Target, a MerR family transcriptional regulator from Geoglobus acetivorans (possibly one domain of it): MSTNDKRREYYSISELAEELDVSTRTIRYYEEIGLLNPQRTPGNHRIFTKRDRARLKLILRGKRLGFTLEEIKQILDMYDVSEPEQIRFTLKLAHEKLREIEDKLEDLKIMKAELEDLIERLNERLTALEGQTQKRNSVKA

Starting design, a 67-residue minibinder: EDFLSEEEIEEFLEDLDDEIIDADIALLFVLWFAPPKSSKSKKSKKLKKAFEKLKKKVYEYIKRKKQ

This is the structural model for those sequences.
């Protein structure tokens, strides 16, 4: 019994940062704002449990879906996420985020059309200028 | 970018059985990490099957805790 696998149960900040492709500064910031609460070794180094690792994955997933850190904190700090009222709260936030995304999609659709129109006008002007250059190169006595 | 592999799902199942993670975290994981619907590959279908096993086990665990 000389080998101890406590590293499988615990993670350093560097190990989590590398695994999840996030900076150690970001992980420290999540601790500062209360999203993560890792324990400390006697040497005052942060150690993260499997629960801490799962919580970090959830934070990053929430950011990917466009939630703010405050919204993510509200969801993750719920006492019992299986309670219908707490699910309804999360659902309300998700619907608000979806509406924001739908509005952005409509704006991007309009922007795409405006850019497509600009490209068309630029191509027409370029063709006209190249045609004028070809006519000028024709020999006229 | 893919935070869930078949291996991660199996690890999660073991952690739940051993009570290393709680049911609330597990439920959030199931709800937030569903595999993408778009892929039709055999690897993606295996992943979806593994994920459905995880989901089913998490829901049963929560149900027993509520009784």
């Amino acid at each position: 019994m000389s080998t101890n696998d406590k590293r499988r149960e615990y993670y350093s900040i560097s190990e989590l940062a590398e695994e999840l492709d996030v900076s150690t500064r970001t992980i420290r910031y999540y601790e500062e704002i209360g999203l993560l609460n890792p324990q400390r070794t006697p040497g005052n180094h942060r150690i993260f449990t499997k629960r801490d690792r799962a919580r970090l994955k959830l934070i990053l997933r929430g950011k990917r879906l466009g939630f703010t850190l405050e919204e993510i904190k509200q969801i993750l700090d719920m006492y019992d996420v299986s309670e219908p009222e707490q699910i309804r709260f999360t659902l309300k936030l998700a619907h608000e985020k979806l509406r924001e995304i739908e509005d952005k999609l409509e704006d991007l659709k309009i922007m795409k059309a405006e850019l497509e129109d600009l490209i068309e006008r630029l191509n027409e002007r370029l063709t006209a200028l190249e045609g004028q250059t070809q006519k000028r190169n024709s020999v006229k006595a | 970018e893919d935070f869930l592999s078949e291996e991660e799902i199996e690890e999660f199942l073991e952690d739940l059985d051993d009570e290393i993670i709680d049911a609330d975290i597990a439920l959030l994981f199931v709800l937030w990490f569903a595999p993408p619907k778009s892929s039709k590959s055999k690897k993606s279908k295996k992943l979806k099957k593994a994920f459905e096993k995880l989901k089913k086990k998490v829901y049963e665990y929560i149900k027993r805790k509520k009784q």

The site had a hydrophobic patch around the target's Leu58, bordered by basic residues including Lys50, Arg51, Lys57 and Arg61, and by a loop bearing Asp80 and Val81. The binder laid Ile25, Leu28, Phe29, Trp32 and Phe33 of helix 2 on the patch, while acidic residues in and after helix 1 met the basic border. All structures and changes in binding described here were computed, not measured.

The first candidate, L28Q/F29I in helix 2, had higher predicted affinity and became the best design so far. Gln28 kept the leucine's contacts with the target's Leu58 and Val81 and added Leu76. Ile29 retained Leu58 but gave up the phenylalanine's contacts with Ala54 and Lys57. Elsewhere, the binder's Asp15 gained a salt bridge to the target's Arg7. A smaller residue at 29 may have let the helix settle better, though neither swap was tested alone.

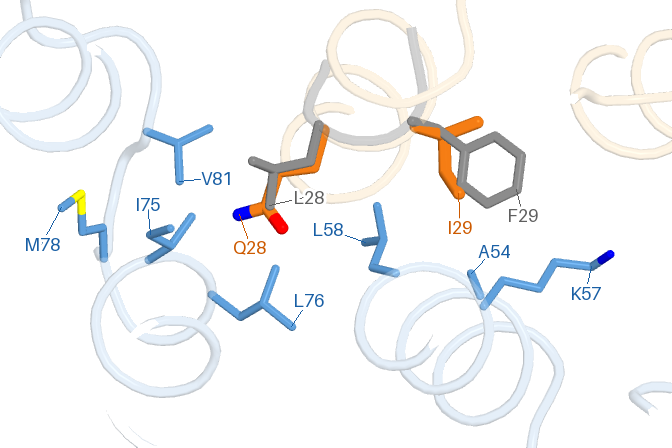
L28Q/F29I near the target's Ala54, Lys57, Leu58, Leu76 and Val81, with old side chains gray, new ones orange and target residues blue. Only one of the repeated predictions is pictured each time, with dashes for its possible hydrogen bonds; the discussion ignores those that don't recur across predictions.

F3Q/E19G, both in loops, was computed to be favorable and was carried forward. Phe3 had only grazed the target's Arg61, and Gln3, Glu19 and Gly19 made no lasting contact. The benefit was perhaps indirect, since the binder's Asp2 now paired with the target's Arg61, and its Lys66 with Asp80.

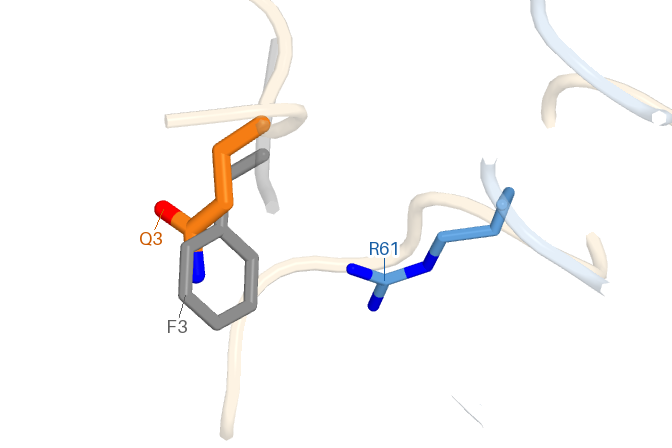
F3Q beside the target's Arg61.

D15P/L27Y/I29V scored far below the best design so far, and the model could not place it reliably. In helix 1, Asp15 had bridged the target's Arg7 and Lys50; proline removes that charge and tends to break helices. The helix 2 swaps also altered side chains that had rested on the target's Val81 and Leu58, so the cause could not be narrowed down.

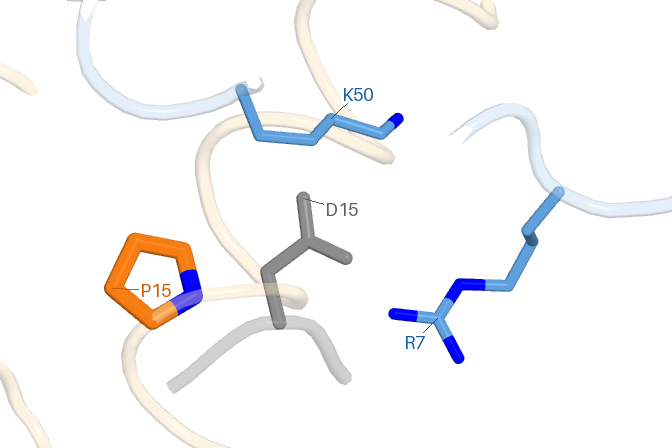
D15P, overlaid on the earlier design's pose, with the target's Arg7 and Lys50.

F12Y/D24E left predicted affinity about unchanged and was not kept. Tyr12 in helix 1 lay against the target's Ala54, as the phenylalanine had. In helix 2, Asp24 had brushed the target's Tyr79, whereas the longer Glu24 approached the like charge of Asp80. The binder's Glu11 and Lys66 lost salt bridges, while its Ile29 reached Ala54. These conservative swaps appeared to be tolerated together.

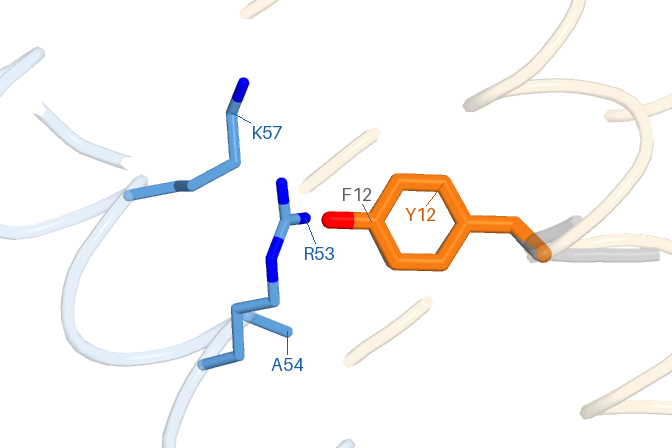
F12Y with the target's Arg53, Ala54 and Lys57.

With I25W/Q28Y in helix 2, predicted affinity was much lower. Trp25 kept the isoleucine's contacts with the target's Arg51, Arg55 and Leu58 but lost Ala54. Tyr28 reached beyond Leu58 to Leu76 and Tyr79 and hydrogen-bonded to the backbone of Ile75. However, the binder's Glu14 and Asp15 lost their salt bridges to Arg7. The large rings may have shifted the binder, gaining local contacts at the expense of distant ones.

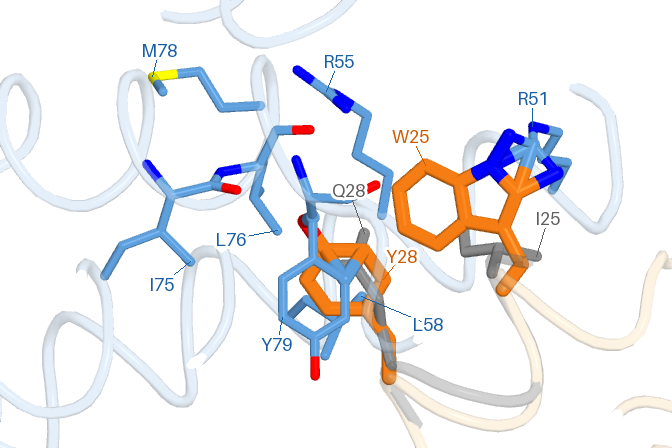
I25W/Q28Y among the target's Arg51, Arg55, Leu58, Ile75, Leu76 and Tyr79.

D18H/D24M/F33W was far less likely to bind, by the model, which found no dependable pose. The swaps removed two negative charges, including that of Asp18, the helix 1 partner of the target's Arg7. They also enlarged Phe33, which had fitted against the target's Lys57, Leu58 and Arg61. Lost attraction, crowding or both could have been responsible.

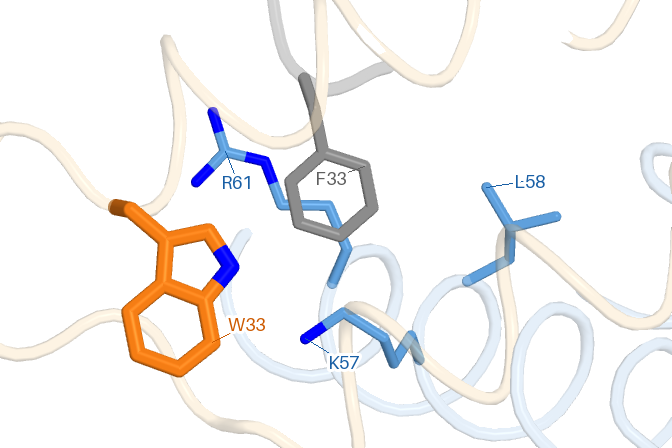
F33W, superposed on the earlier pose, with the target's Lys57, Leu58 and Arg61.

D15Y/D24K was computed to be strongly unfavorable. Tyr15 still touched the target's Lys50 but could not replace the aspartate's salt bridges, and the binder's Glu11, Glu14 and Asp18 lost theirs too. Lys24 made new hydrogen bonds to the target's backbone at Met78, Tyr79 and Val81. These apparently did not compensate for the loss of charge pairing along helix 1.

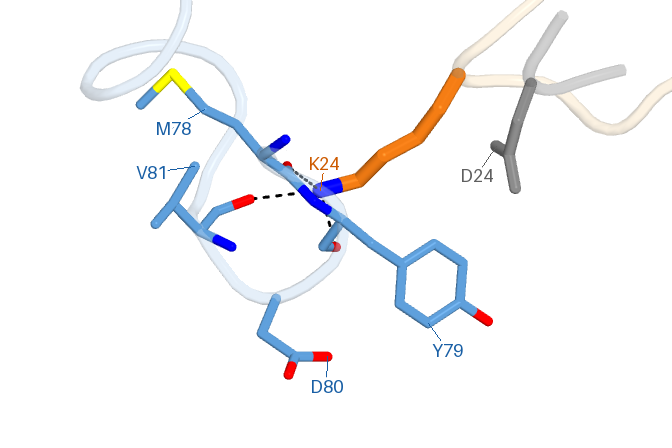
D24K beside the target's Met78, Tyr79, Asp80 and Val81.

The candidate D22L/K66D scored far below the best design so far and had no trustworthy pose. Asp22, in the loop before helix 2, had formed a salt bridge with the target's Arg51, which leucine cannot do. Lys66 in helix 3 had bonded to the target's Asp80 and Ser82, where an aspartate might be repelled. Either swap could have done the damage.

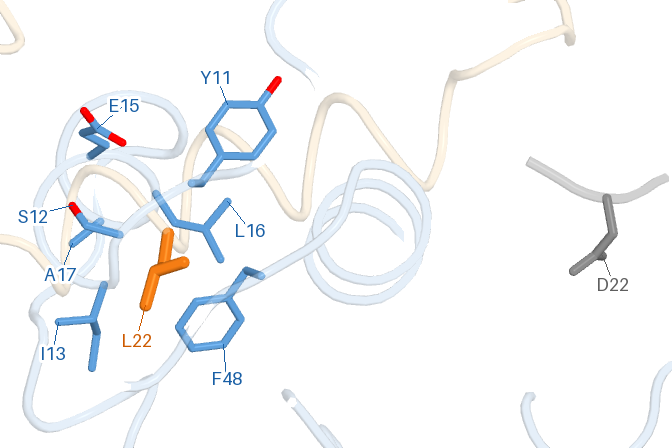
D22L, laid onto the earlier pose, with target residues including Tyr11, Ile13, Leu16 and Phe48.

Predicted affinity was lower for I25F/Q28I/F33L, all in helix 2. Phe25 and Leu33 touched the same target residues as their predecessors, and Ile28 added Val81 to Leu58, so the local contacts did not explain the decline. Farther away, the binder's Glu11 and Asp18 lost salt bridges and its Glu8 neared the target's Glu19. The reshaped hydrophobic face may have put helix 1 in a poorer position.

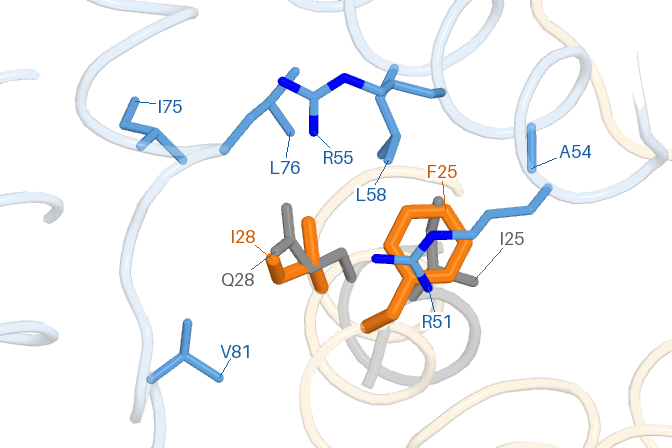
I25F/Q28I with the target's Arg51, Ala54, Arg55, Leu58 and Val81.

I21A/F33A was much less likely to bind, by the model, and its placement was uncertain. The loop residue Ile21 had leaned on the target's Lys50, and Phe33 had covered Leu58 along with Lys57 and Arg61. Lysine and arginine offer long hydrocarbon stems for such packing, and alanine was probably too short to use them at one or both positions.

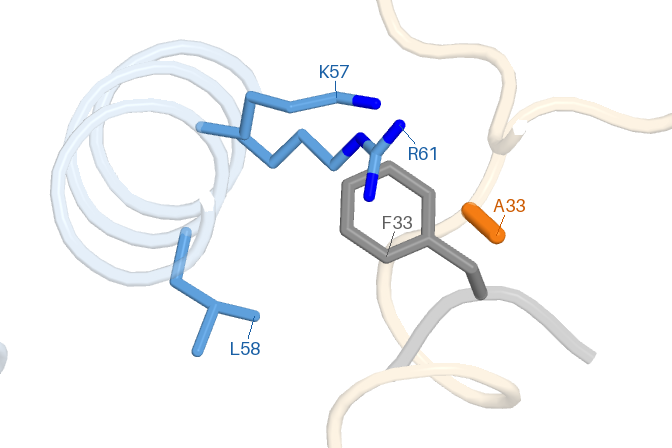
F33A facing the target's Lys57, Leu58 and Arg61.

For E14R/D24I, predicted affinity was far lower, with no reliable complex. Glu14 in helix 1 had paired with the target's Arg7, so arginine plausibly turned attraction into repulsion. Ile24 removed a further negative charge from a binder facing a largely basic site.

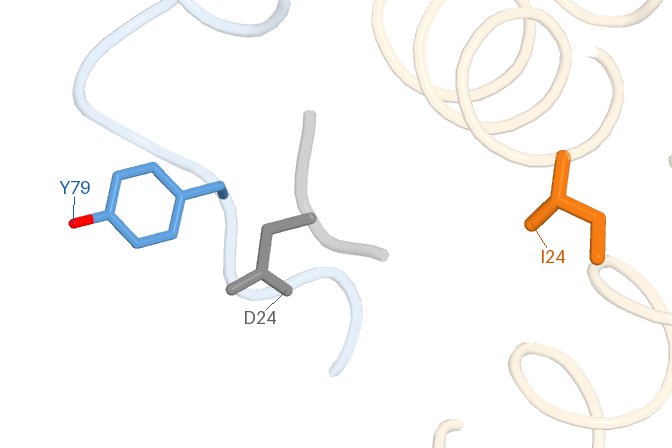
D24I, overlaid on the earlier pose, near the target's Tyr79.

D22Q/D24W was also computed to be very unfavorable and yielded no convincing pose. Gln22 remained polar but lacked the charge that had paired with the target's Arg51. Trp24 put a bulky ring where a small acid had only skimmed Tyr79. Their separate effects were unknown.

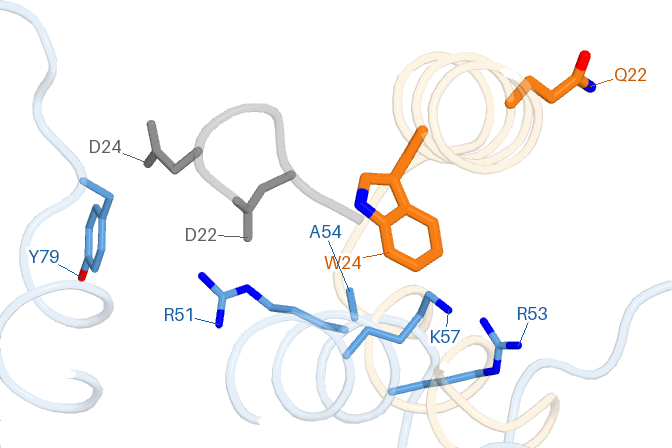
D22Q/D24W, superposed on the earlier pose, with the target's Arg51, Lys57 and Tyr79.

I9V/I20L/L47I scored above the best design so far and replaced it. Positions 9 and 47, in helices 1 and 3, had no persistent target contact before or after. In the loop, Leu20 kept the isoleucine's contact with the target's Lys50 and added Glu9. The binder's Leu4 and Phe12 also came to rest on Lys57, although its Lys66 lost the hydrogen bond to Ser82. Small changes in shape may have improved the fit, but no single swap could be credited.

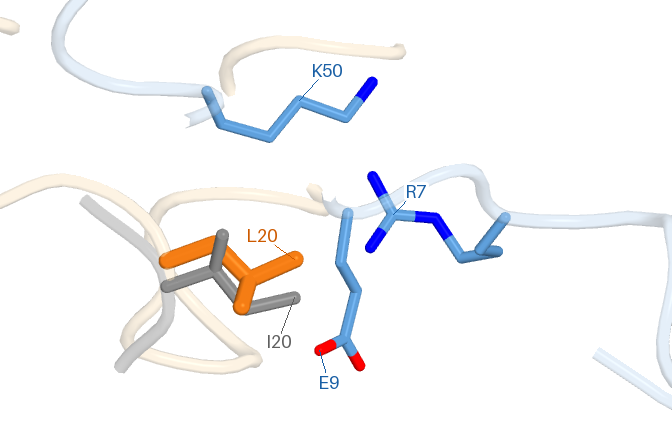
I20L with the target's Arg7, Glu9 and Lys50.

E11Q/D15G had much lower predicted affinity and could not be positioned with confidence. Both helix 1 acids had paired with the target's Lys50, and Asp15 also with Arg7. Neither replacement is charged, and glycine may have loosened the helix as well.

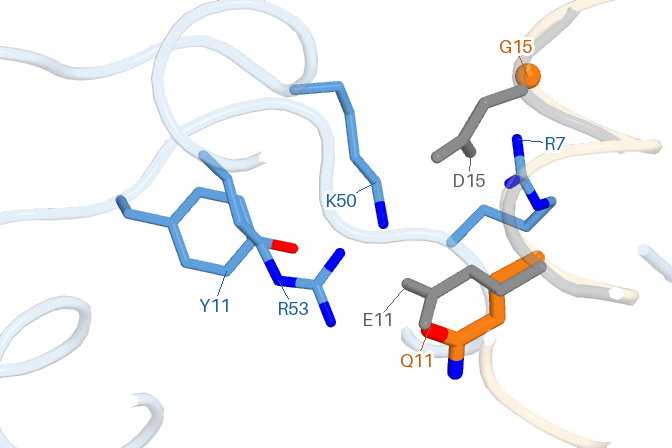
E11Q/D15G, laid onto the earlier pose, with the target's Arg7, Tyr11, Lys50 and Arg53.

The model judged I21Y/D24R far less likely to bind and gave no firm pose. Ile21 had nestled against the target's Lys50 and Arg51, where tyrosine may have been too large. Asp24 lay near the target's Asp80, so arginine might have seemed a natural partner, but any such benefit did not rescue this pair of swaps.

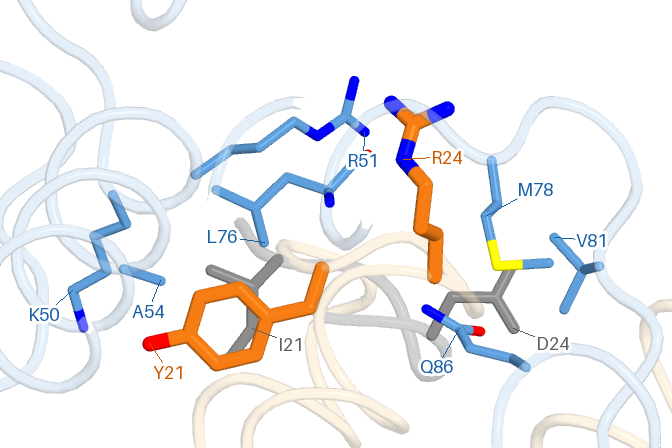
I21Y/D24R near the target's Lys50, Arg51, Leu76, Met78 and Val81.

D2E/D22N, both in loops, scored below the best design so far. Asp2 had formed salt bridges with the target's Arg61 and Arg64, but Glu2 held no steady contact despite its identical charge. Asn22, close to aspartate in shape but neutral, only grazed Arg51. The contacts suggested that reach mattered at position 2 and charge at position 22.

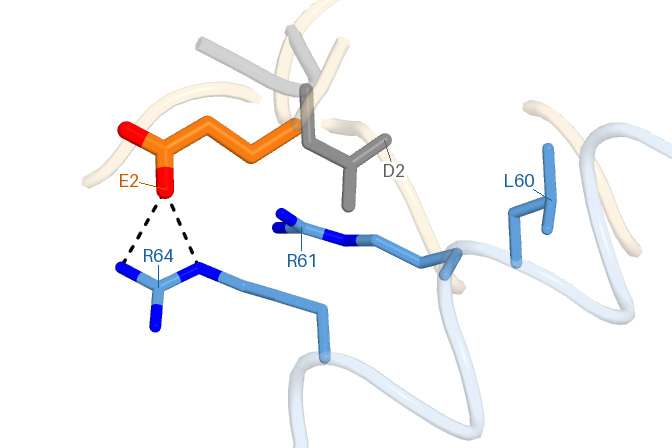
D2E beside the target's Leu60, Arg61 and Arg64.

The best design overall combined L28Q/F29I, F3Q/E19G and I9V/I20L/L47I. Its predicted affinity was far higher than that of the starting design, and its interface was modelled with confidence.

Final design: EDQLSEEEVEEFLEDLDDGLIDADIALQIVLWFAPPKSSKSKKSKKIKKAFEKLKKKVYEYIKRKKQ

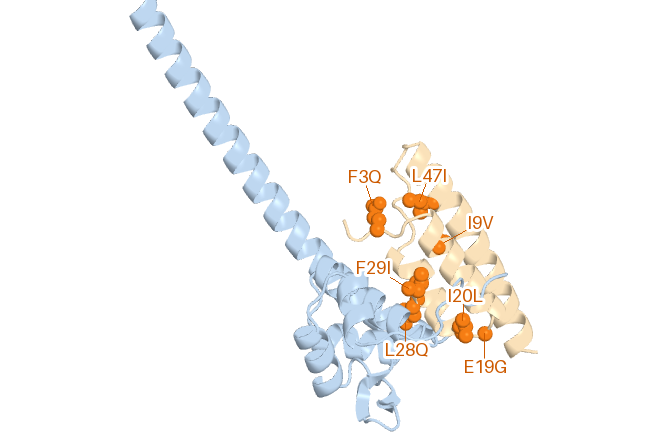
The final complex, with the target pale blue, the binder pale orange and the side chains that differ from the start shown as orange spheres.

The predictions favored a closely fitted hydrophobic center with an acidic rim, although every candidate changed several positions at once. At the center, the binder's Ile25, Gln28, Ile29, Trp32 and Phe33 gathered around the target's Leu58. Medium-sized side chains suited 25, 28 and 29, while phenylalanine was preferred at 33. Trp32, never varied, also reached the target's Leu65, Phe67 and Ile75 and hydrogen-bonded to Arg61 through the backbone. Aliphatic residues at binder positions 20 and 21 covered the target's Lys50.

At the rim, the model favored acids at binder positions 11, 14, 15 and 18 for the target's Lys50 and Arg7, and aspartates at 22 for Arg51 and at 2 for Arg61 and Arg64; the unvaried Glu8 paired with Lys57. Every candidate without an acid at 24 also scored far lower, although that position formed no salt bridge and other swaps may have been to blame. The changes to avoid, by these predictions, were neutralizing or reversing the rim's charges, putting aromatic rings at 25 and 28, and markedly enlarging or shrinking the side chains at 21 and 33.